Q: How does a nanobody grip a surface where oily side chains, charges and exposed backbone lie side by side? That is the problem at this site on a phage tail assembly protein.

Target: MSQTQSDTFKLSYPFTTAAGTRVEQVELKRLTVKDLKQVRKISKDPADWDEPLIARSTGILPEDLDNMDLTDYMELQKRFQQVTGLGKSDENADAGAGAAGEVV

Starting nanobody: QVQLQESGGGLVQAGGSLRLSCAASGNLSRILFEGWYRQAPGKERELVAGIVLGVLTLYADSVKGRFTISRDNAKNTVYLQMNSLKPEDTAVYYCAVLRFSSSSGRLFKAYWGQGTQVTVSS

Co-folded model of the target and the binder:
């Protein structure tokens, strides 16, 4: 049994890949610099890297990700940020409220 | 929110040089990419150069060896040194930052400067 730094996410709406594999849950893995270099080979424009990055973390082909329920895909994006540390949420950064001095 | 202020554009003879600057302010956490895109009349906007996660540089093939991207961390400013300029480099150059977003349907949110014109005459 291999050990990984990963997270497992059960889909609300399981689906079947083009190869015929049933996907009922998704395991997300942390990414390495090698993964970023592979994504760069797919597209040289970082604005288009969101799906390729998700594909590298999940092992699910981009065309199969296109068949995922949108609600599940949005949850997958949130979990991707948590697992990889890329874009970890800072809920306080956008709220305009600080830990000190809210009375102002 | 990210605010971007470009400077350094202008008119230059072919073979000349320009340095573009992009000063960033606001919420600068969780940045995937910071750099430059350009758009010539009648063409789609294209990547020119940038820095991913502070560690990986990107260059369009057409500018490799002529343009150099760099960053001053203390000033939160990205520079594009453009040497050996060609008429084909004529475009509006846009500073761009891609920031991870937790509140949208997209993994990233893009922030753009107003653009600065670079014109290379023959």
């Amino acid at each position: 049994m291999s050990q990984t730094q990963s997270d497992t996410f059960k889909l609300s709406y399981p689906f079947t890949t083009a190869a015929g594999t049933r996907v009922e849950q998704v395991e997300l893995k942390r990414l390495t610099v090698k993964d970023l270099k592979q994504v760069r080979k797919i597209s040289k424009d970082p604005a288009d890297w969101d799906e390729p990055l998700i594909a590298r973390s999940t092992g699910i082909l981009p065309e199969d990700l296109d068949n995922m329920d949108l609600t599940d895909y949005m949850e997958l994006q949130k979990r991707f940020q948590q697992v990889t540390g890329l874009g970890k949420s800072d809920e306080n950064a956008d709220a305009g409220a600080g830990a000190a001095g809210e009375v102002v | 929110q990210v605010q971007l202020q470009e400077s350094g554009g202008g008119l230059v003879q072919a073979g000349g040089s320009l340095r573009l600057s992009c000063a960033a302010s606001g919420n600068l956490s969780r940045i995937l990419f910071e750099g430059w895109y350009r758009q010539a009349p009648g063409k789609e906007r294209e990547l020119v150069a940038g820095i991913v996660l502070g560690v990986l540089t990107l260059y369009a093939d057409s500018v490799k060896g002529r343009f150099t991207i760099s960053r001053d961390n203390a000033k939160n400013t990205v520079y594009l040194q453009m040497n050996s300029l060609k008429p084909e480099d004529t475009a509006v150059y846009y500073c761009a930052v891609l920031r991870f977003s937790s509140s949208s349907g997209r993994l990233f949110k893009a922030y753009w400067g107003q653009g600065t014109q670079v014109t290379v005459s023959s």

A: It has to cover nonpolar patches without stranding polar groups away from water. All structures and binding outcomes here are computed, not measured. Mutations are always in the binder, numbered sequentially rather than by an antibody scheme.

Q: Does Leu56→Gln + Gly105→Ser compromise recognition of the target?

A: Yes, predicted recognition is compromised. Leu56 in CDR2 rests against target Arg40, while Gly105 in CDR3 grazes target Gln77. The variant has no reliable pose, so neither mutation can be singled out.

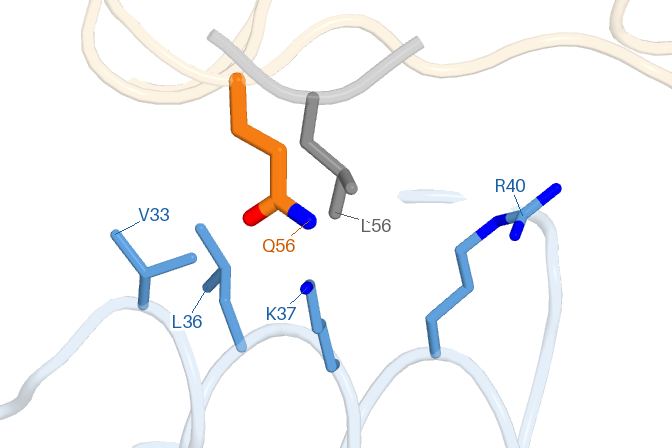
Leu56→Gln near target Leu36, Lys37 and Arg40, with the old side chain gray, the new one orange and target residues blue. Only one of the repeated predictions is pictured each time, with dashes for its possible hydrogen bonds; only those that persist from model to model count as bonds in the text.

Q: Gain, loss or no change from Leu32→Ile + Arg106→Asp?

A: A predicted loss. Leu32 in CDR1 brushes target Pro46, and Arg106 in CDR3 brushes target Asp50 and Gln77. An aspartate might repel target Asp50, but with paired mutations and an uncertain pose, that remains inference.

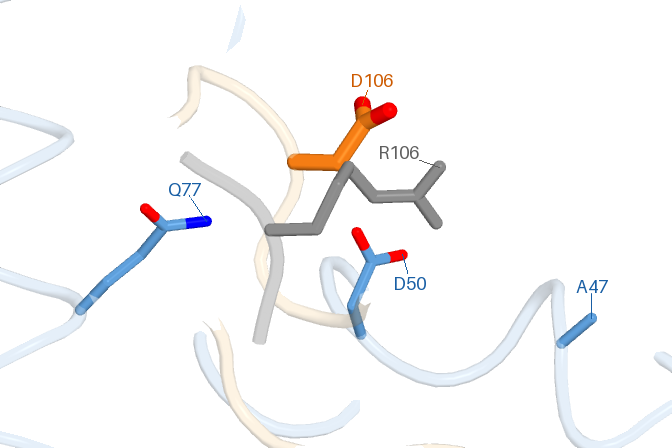
Arg106→Asp near target Ala47, Asp50 and Gln77.

Q: Would Leu98→Pro bind less well than the best design so far?

A: Yes, less well, by prediction. Leu98 in CDR3 covers target Pro46 and Ala47. No dependable pose emerges, but proline's short reach and constrained backbone could disturb both that contact and the loop's base.

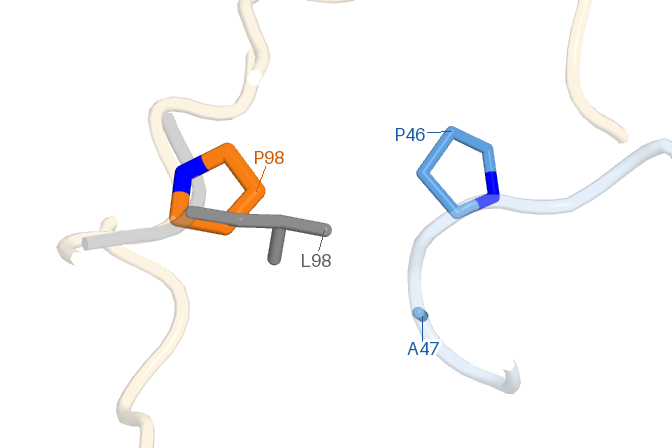
Leu98→Pro near target Pro46 and Ala47, with the variant laid onto the earlier pose.

Q: I'm considering Leu58→Asp + Leu107→Thr. Does it bind better or worse?

A: Worse; modelled binding drops. Leu58 in CDR2 meets target Arg40, Pro46 and Trp49, and Leu107 in CDR3 meets target Asp50, Phe80 and Gln81. The new pose is unresolved, though smaller, polar replacements plausibly suit those aromatic neighbours poorly.

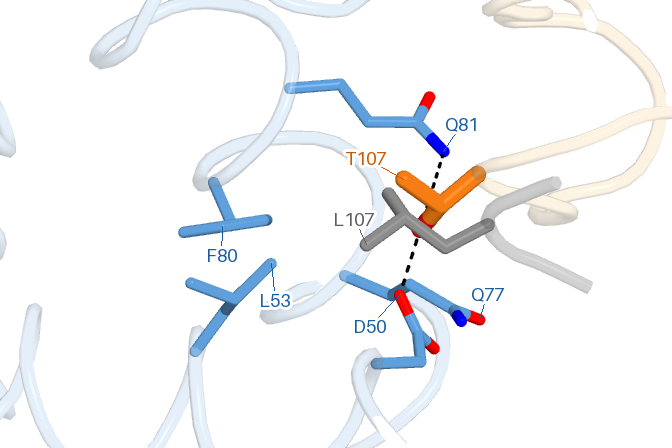
Leu107→Thr near target Asp50, Phe80 and Gln81.

Q: What's the verdict on Ser101→Leu?

A: Unfavourable, with weaker predicted binding. Ser101 in CDR3 makes a backbone hydrogen bond with target Gln81. Leucine may be too bulky or oily here, but there is no trustworthy pose to check.

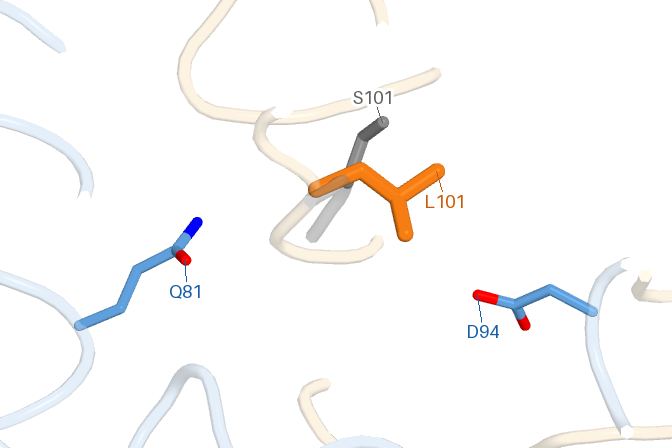
Ser101→Leu near target Gln81 and Asp94.

Q: Does Leu56→His + Leu98→Glu compromise recognition?

A: Yes, in the prediction. The leucines contact target Arg40 and the Pro46–Ala47 stretch, respectively. Putting a charge against that nonpolar stretch could be costly, although the variant cannot be placed reliably and His56 may contribute.

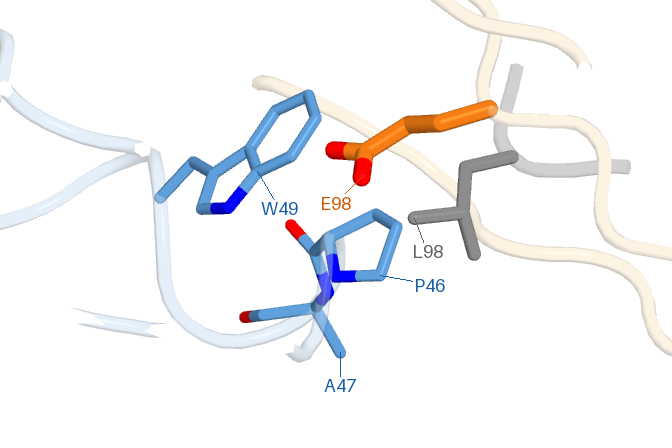
Leu98→Glu near target Pro46, Ala47 and Trp49.

Q: Gain, loss or no change from Gly105→Leu?

A: A predicted gain, making this the best design so far. Where glycine only skims target Gln77, leucine makes a backbone hydrogen bond with it and reaches target Leu70 and Met74. The pose shifts, bringing binder Leu32 against target Trp49. Covering more nonpolar helix surface probably helps.

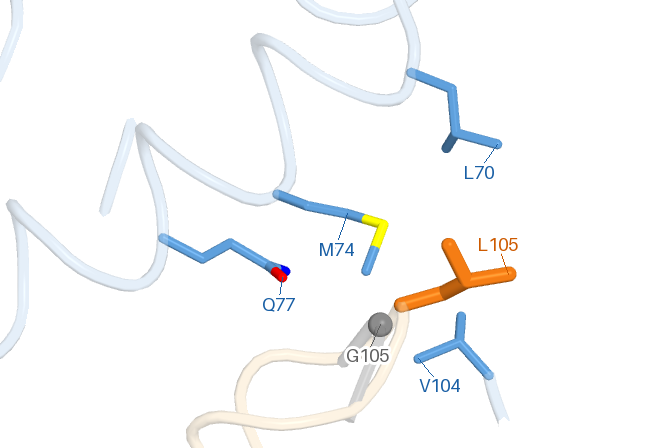
Gly105→Leu near target Leu70, Met74 and Gln77.

Q: Would adding Val52→Pro + Phe100→Trp make it bind less well?

A: Yes, far less well, as modelled. Val52 in CDR2 sits against target Trp49, and Phe100 in CDR3 against target Gln81, Leu86 and Gly87. Proline might distort CDR2, or tryptophan might crowd the interface; no credible pose is available to decide.

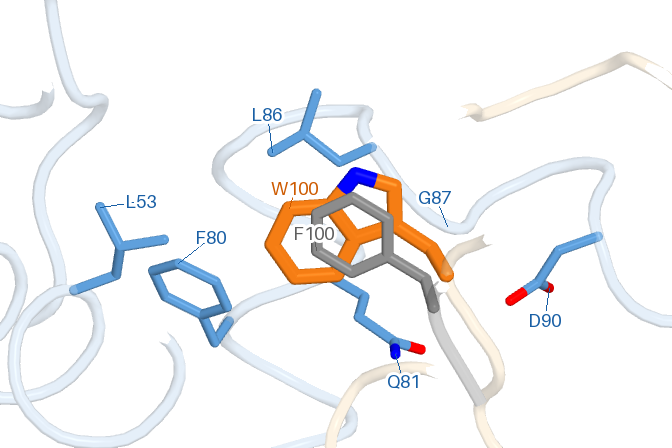
Phe100→Trp near target Gln81, Leu86 and Gly87.

Q: Does Ser29→Asn + Leu58→Asp bind better or worse?

A: Worse, by prediction. Position 29 in CDR1 swaps a glancing contact with target Asp90 for one with target Ala93. Asp58 forms a salt bridge with target Arg40 but gives up target Pro46 and Trp49, and binder Leu47 also leaves that proline as the pose moves. The charge pair seemingly cannot repay the lost packing.

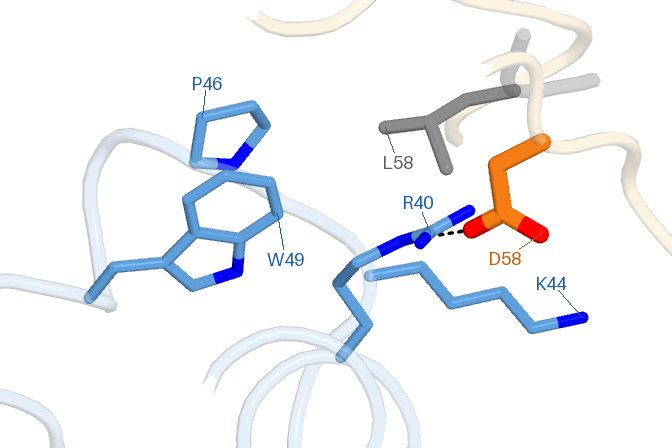
Leu58→Asp near target Arg40, Pro46 and Trp49.

Q: What's the verdict on Leu32→Phe + Ser101→Thr?

A: Favourable: predicted binding improves, and both join Leu105 in the best design so far. Phe32 keeps target Trp49 and adds target Leu53, while Thr101 retains the backbone bond with target Gln81. In the shifted pose, binder Arg30 also bonds to that glutamine, but binder Asp61 loses a salt bridge with target Lys44. The ring plausibly fills a hydrophobic patch, though its contribution isn't isolated.

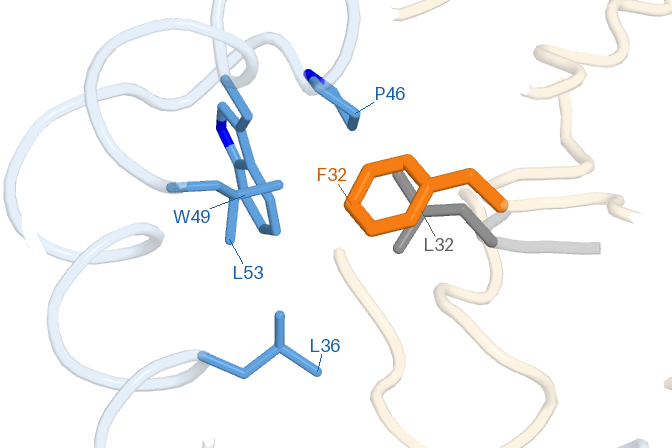
Leu32→Phe near target Trp49 and Leu53.

Q: Does Gly54→Asn compromise recognition?

A: No, predicted recognition is about the same, despite a shift in pose. Neither residue at this CDR2 position touches the target consistently, and Gly54 stays.

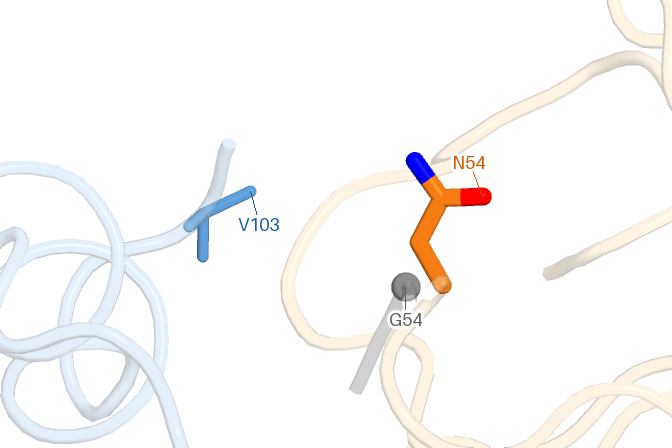
Gly54→Asn with target Val103.

Q: Gain, loss or no change from Leu98→Val + Phe100→Tyr?

A: A computed loss. The shorter Val98 keeps target Pro46 but misses Ala47; Tyr100 keeps target Leu86 and Gly87 but misses Gln81. Other contacts rearrange, and binder framework residue Tyr37 loses its hydrogen bond with target Asp45. Either mutation could be responsible.

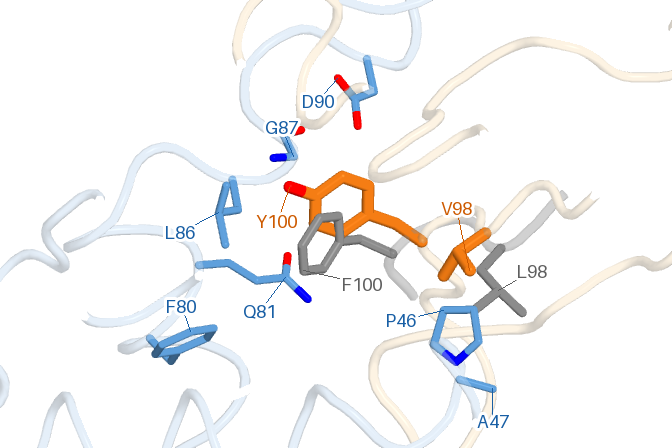
Leu98→Val + Phe100→Tyr near target Pro46, Ala47, Leu86 and Gly87.

Q: Would Phe108→His bind less well than the best design so far?

A: Yes, the predicted drop is large. Phe108 in CDR3 lies against target Trp49 and Asp50. Histidine keeps the aspartate but exchanges the tryptophan for target Ala47, and binder Arg30 loses a hydrogen bond to the backbone of target Gly87. A polar ring appears to be a poor substitute for hydrophobic surface here.

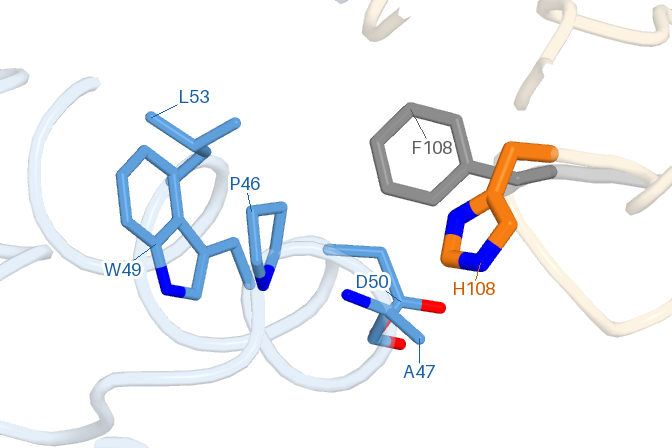
Phe108→His near target Ala47, Trp49 and Asp50.

Q: Does Phe100→Trp + Arg106→Ser bind better or worse?

A: Worse; expected binding drops. Trp100 adds target Phe80 to the phenylalanine's contacts. However, Arg106 in the best design so far forms a salt bridge with target Asp50 and a hydrogen bond to the backbone of target Ala47, and serine keeps neither. That may outweigh the extra packing, or tryptophan itself may fit poorly.

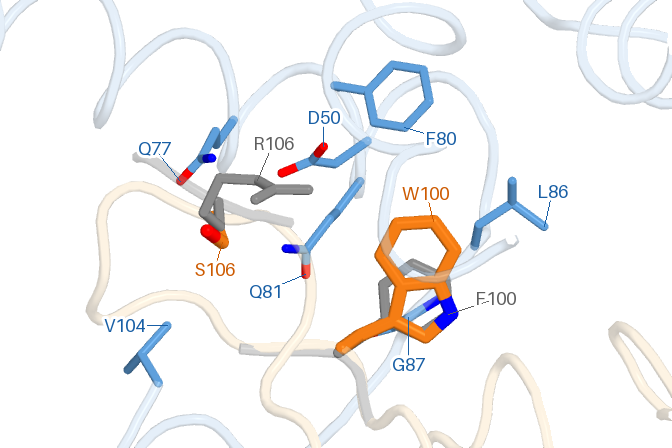
Phe100→Trp + Arg106→Ser near target Asp50, Phe80 and Leu86, with the old binder laid onto the new pose.

Q: What's the verdict on Leu53→Tyr + Leu107→Ile?

A: Unfavourable, with weaker modelled binding. In CDR2, Tyr53 trades packing against target Leu86 for contact and a hydrogen bond with the backbone of target Gly85. Ile107 keeps leucine's partners and adds target Ile54, Gln77 and a backbone bond with target Asp50. Binder Val52 leaves target Leu36. The lost leucine contacts may matter, but the contacts don't clearly explain the drop.

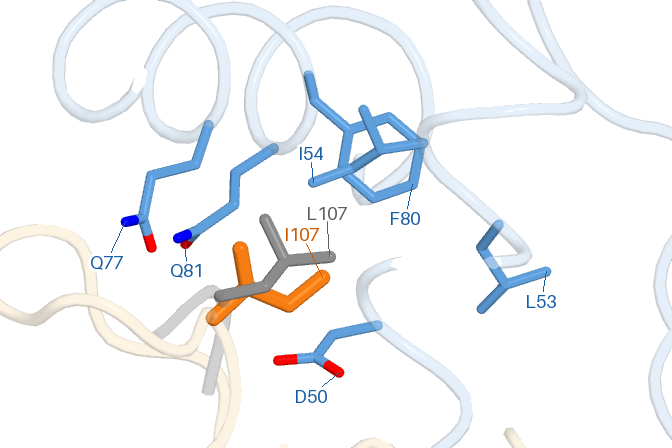
Leu107→Ile near target Asp50, Ile54, Gln77 and Phe80.

Q: Does Leu98→Ile + Phe108→Leu compromise recognition?

A: No, predicted recognition holds about level, and neither is adopted. Ile98 still covers target Pro46 and Ala47, and Leu108 still meets target Trp49 and Asp50, although binder Arg30 loses hydrogen bonds. Set beside histidine, this suggests that position 108 needs hydrophobicity more than a ring.

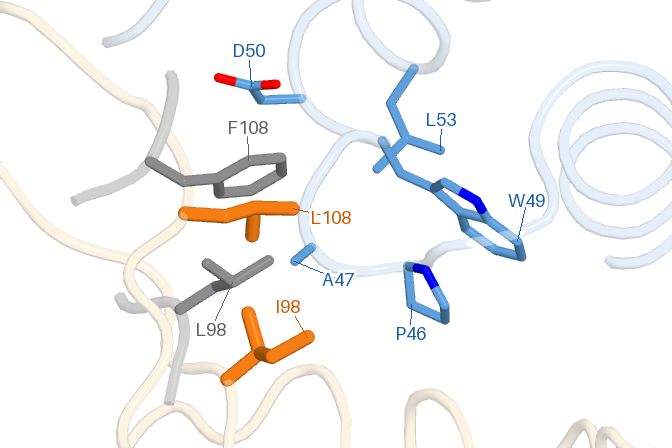
Leu98→Ile + Phe108→Leu near target Pro46, Ala47, Trp49 and Asp50.

Q: Gain, loss or no change from Phe100→Thr + Ala110→Pro?

A: A predicted gain; both enter the best design so far. Thr100 gives up target Gln81 and Gly87 but stays against target Leu86 and hydrogen-bonds to its backbone. Position 110 in CDR3 has no lasting target contact either way, though proline might stiffen the loop. As the pose shifts, binder Leu56 gains target Lys37 and Trp49, and binder Thr57 makes a backbone bond with target Arg40, while binder Arg30 loses hydrogen bonds. The credit cannot be divided.

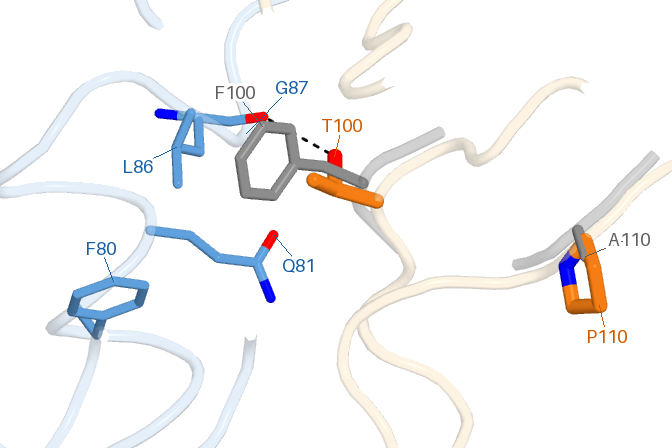
Phe100→Thr + Ala110→Pro near target Gln81, Leu86 and Gly87.

Q: Would Leu105→Phe bind less well than that design?

A: No, about as well, by prediction. Leu105 now rests against target Tyr73. Phenylalanine adds target Leu70 and Met74 and keeps the backbone bond with target Gln77. Either hydrophobic side chain seems sufficient, and leucine stays.

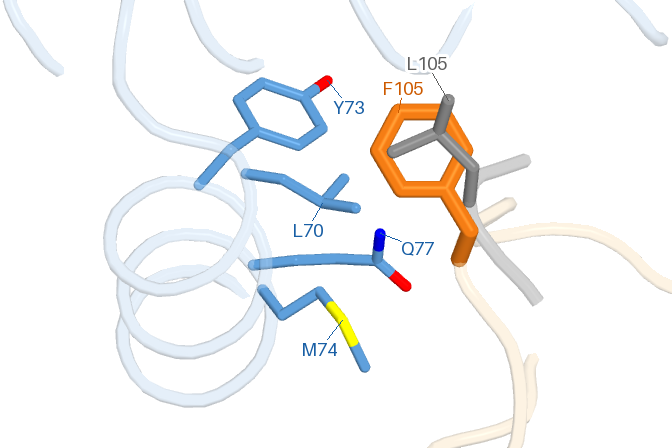
Leu105→Phe near target Leu70, Tyr73, Met74 and Gln77.

Q: Does Thr100→Val bind better or worse?

A: Neither; computed binding is about the same, so threonine stays. Similarly shaped but lacking the hydroxyl, valine loses the hydrogen bond to target Leu86 while touching both it and target Gln81. Binder Leu105 also regains target Leu70. The bond appears dispensable, so compact shape may matter more.

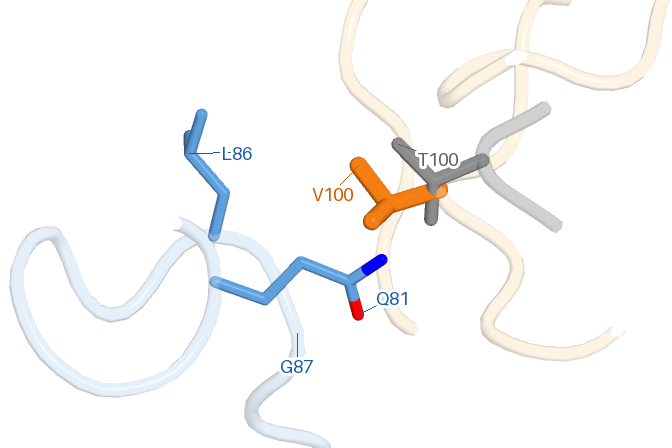
Thr100→Val near target Gln81, Leu86 and Gly87.

Q: Which design is best overall?

A: The one carrying Leu32→Phe + Phe100→Thr + Ser101→Thr + Gly105→Leu + Ala110→Pro. It is predicted to bind far better than the start, with a confidently modelled interface.

Final nanobody: QVQLQESGGGLVQAGGSLRLSCAASGNLSRIFFEGWYRQAPGKERELVAGIVLGVLTLYADSVKGRFTISRDNAKNTVYLQMNSLKPEDTAVYYCAVLRTTSSSLRLFKPYWGQGTQVTVSS

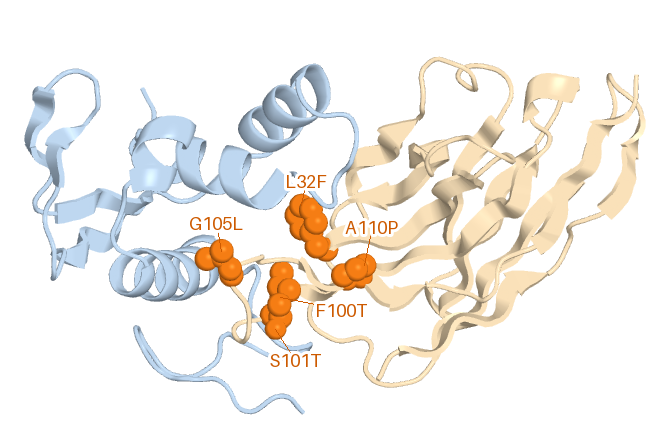
The final complex, with the target pale blue, the binder pale orange and side chains that differ from the start as orange spheres.

Q: What does this target want from a binder?

A: The predictions favour hydrophobic cover around target Pro46 and Trp49, supplied by binder Phe32, Val52, Leu56, Leu58, Leu98 and Phe108; Ile98 with Leu108 also serves. They favour leucine or phenylalanine at binder position 105, against the helix bearing target Tyr73, and compact threonine or valine at 100, beside target Leu86. The best design also keeps binder Leu53 against that leucine, Leu107 against target Phe80, and a small residue at 101 beside target Gln81. Its polar anchors include binder Tyr37 at target Asp45 and binder Arg106 at target Asp48 and Asp50.

On the binder, the predictions argue against histidine at 108, proline at 98 and leucine at 101. With less certainty, because these changes come paired, they disfavour proline at 52, tryptophan or tyrosine at 100, removing Arg106, and replacing interface leucines with polar residues, even where a new salt bridge or hydrogen bond forms.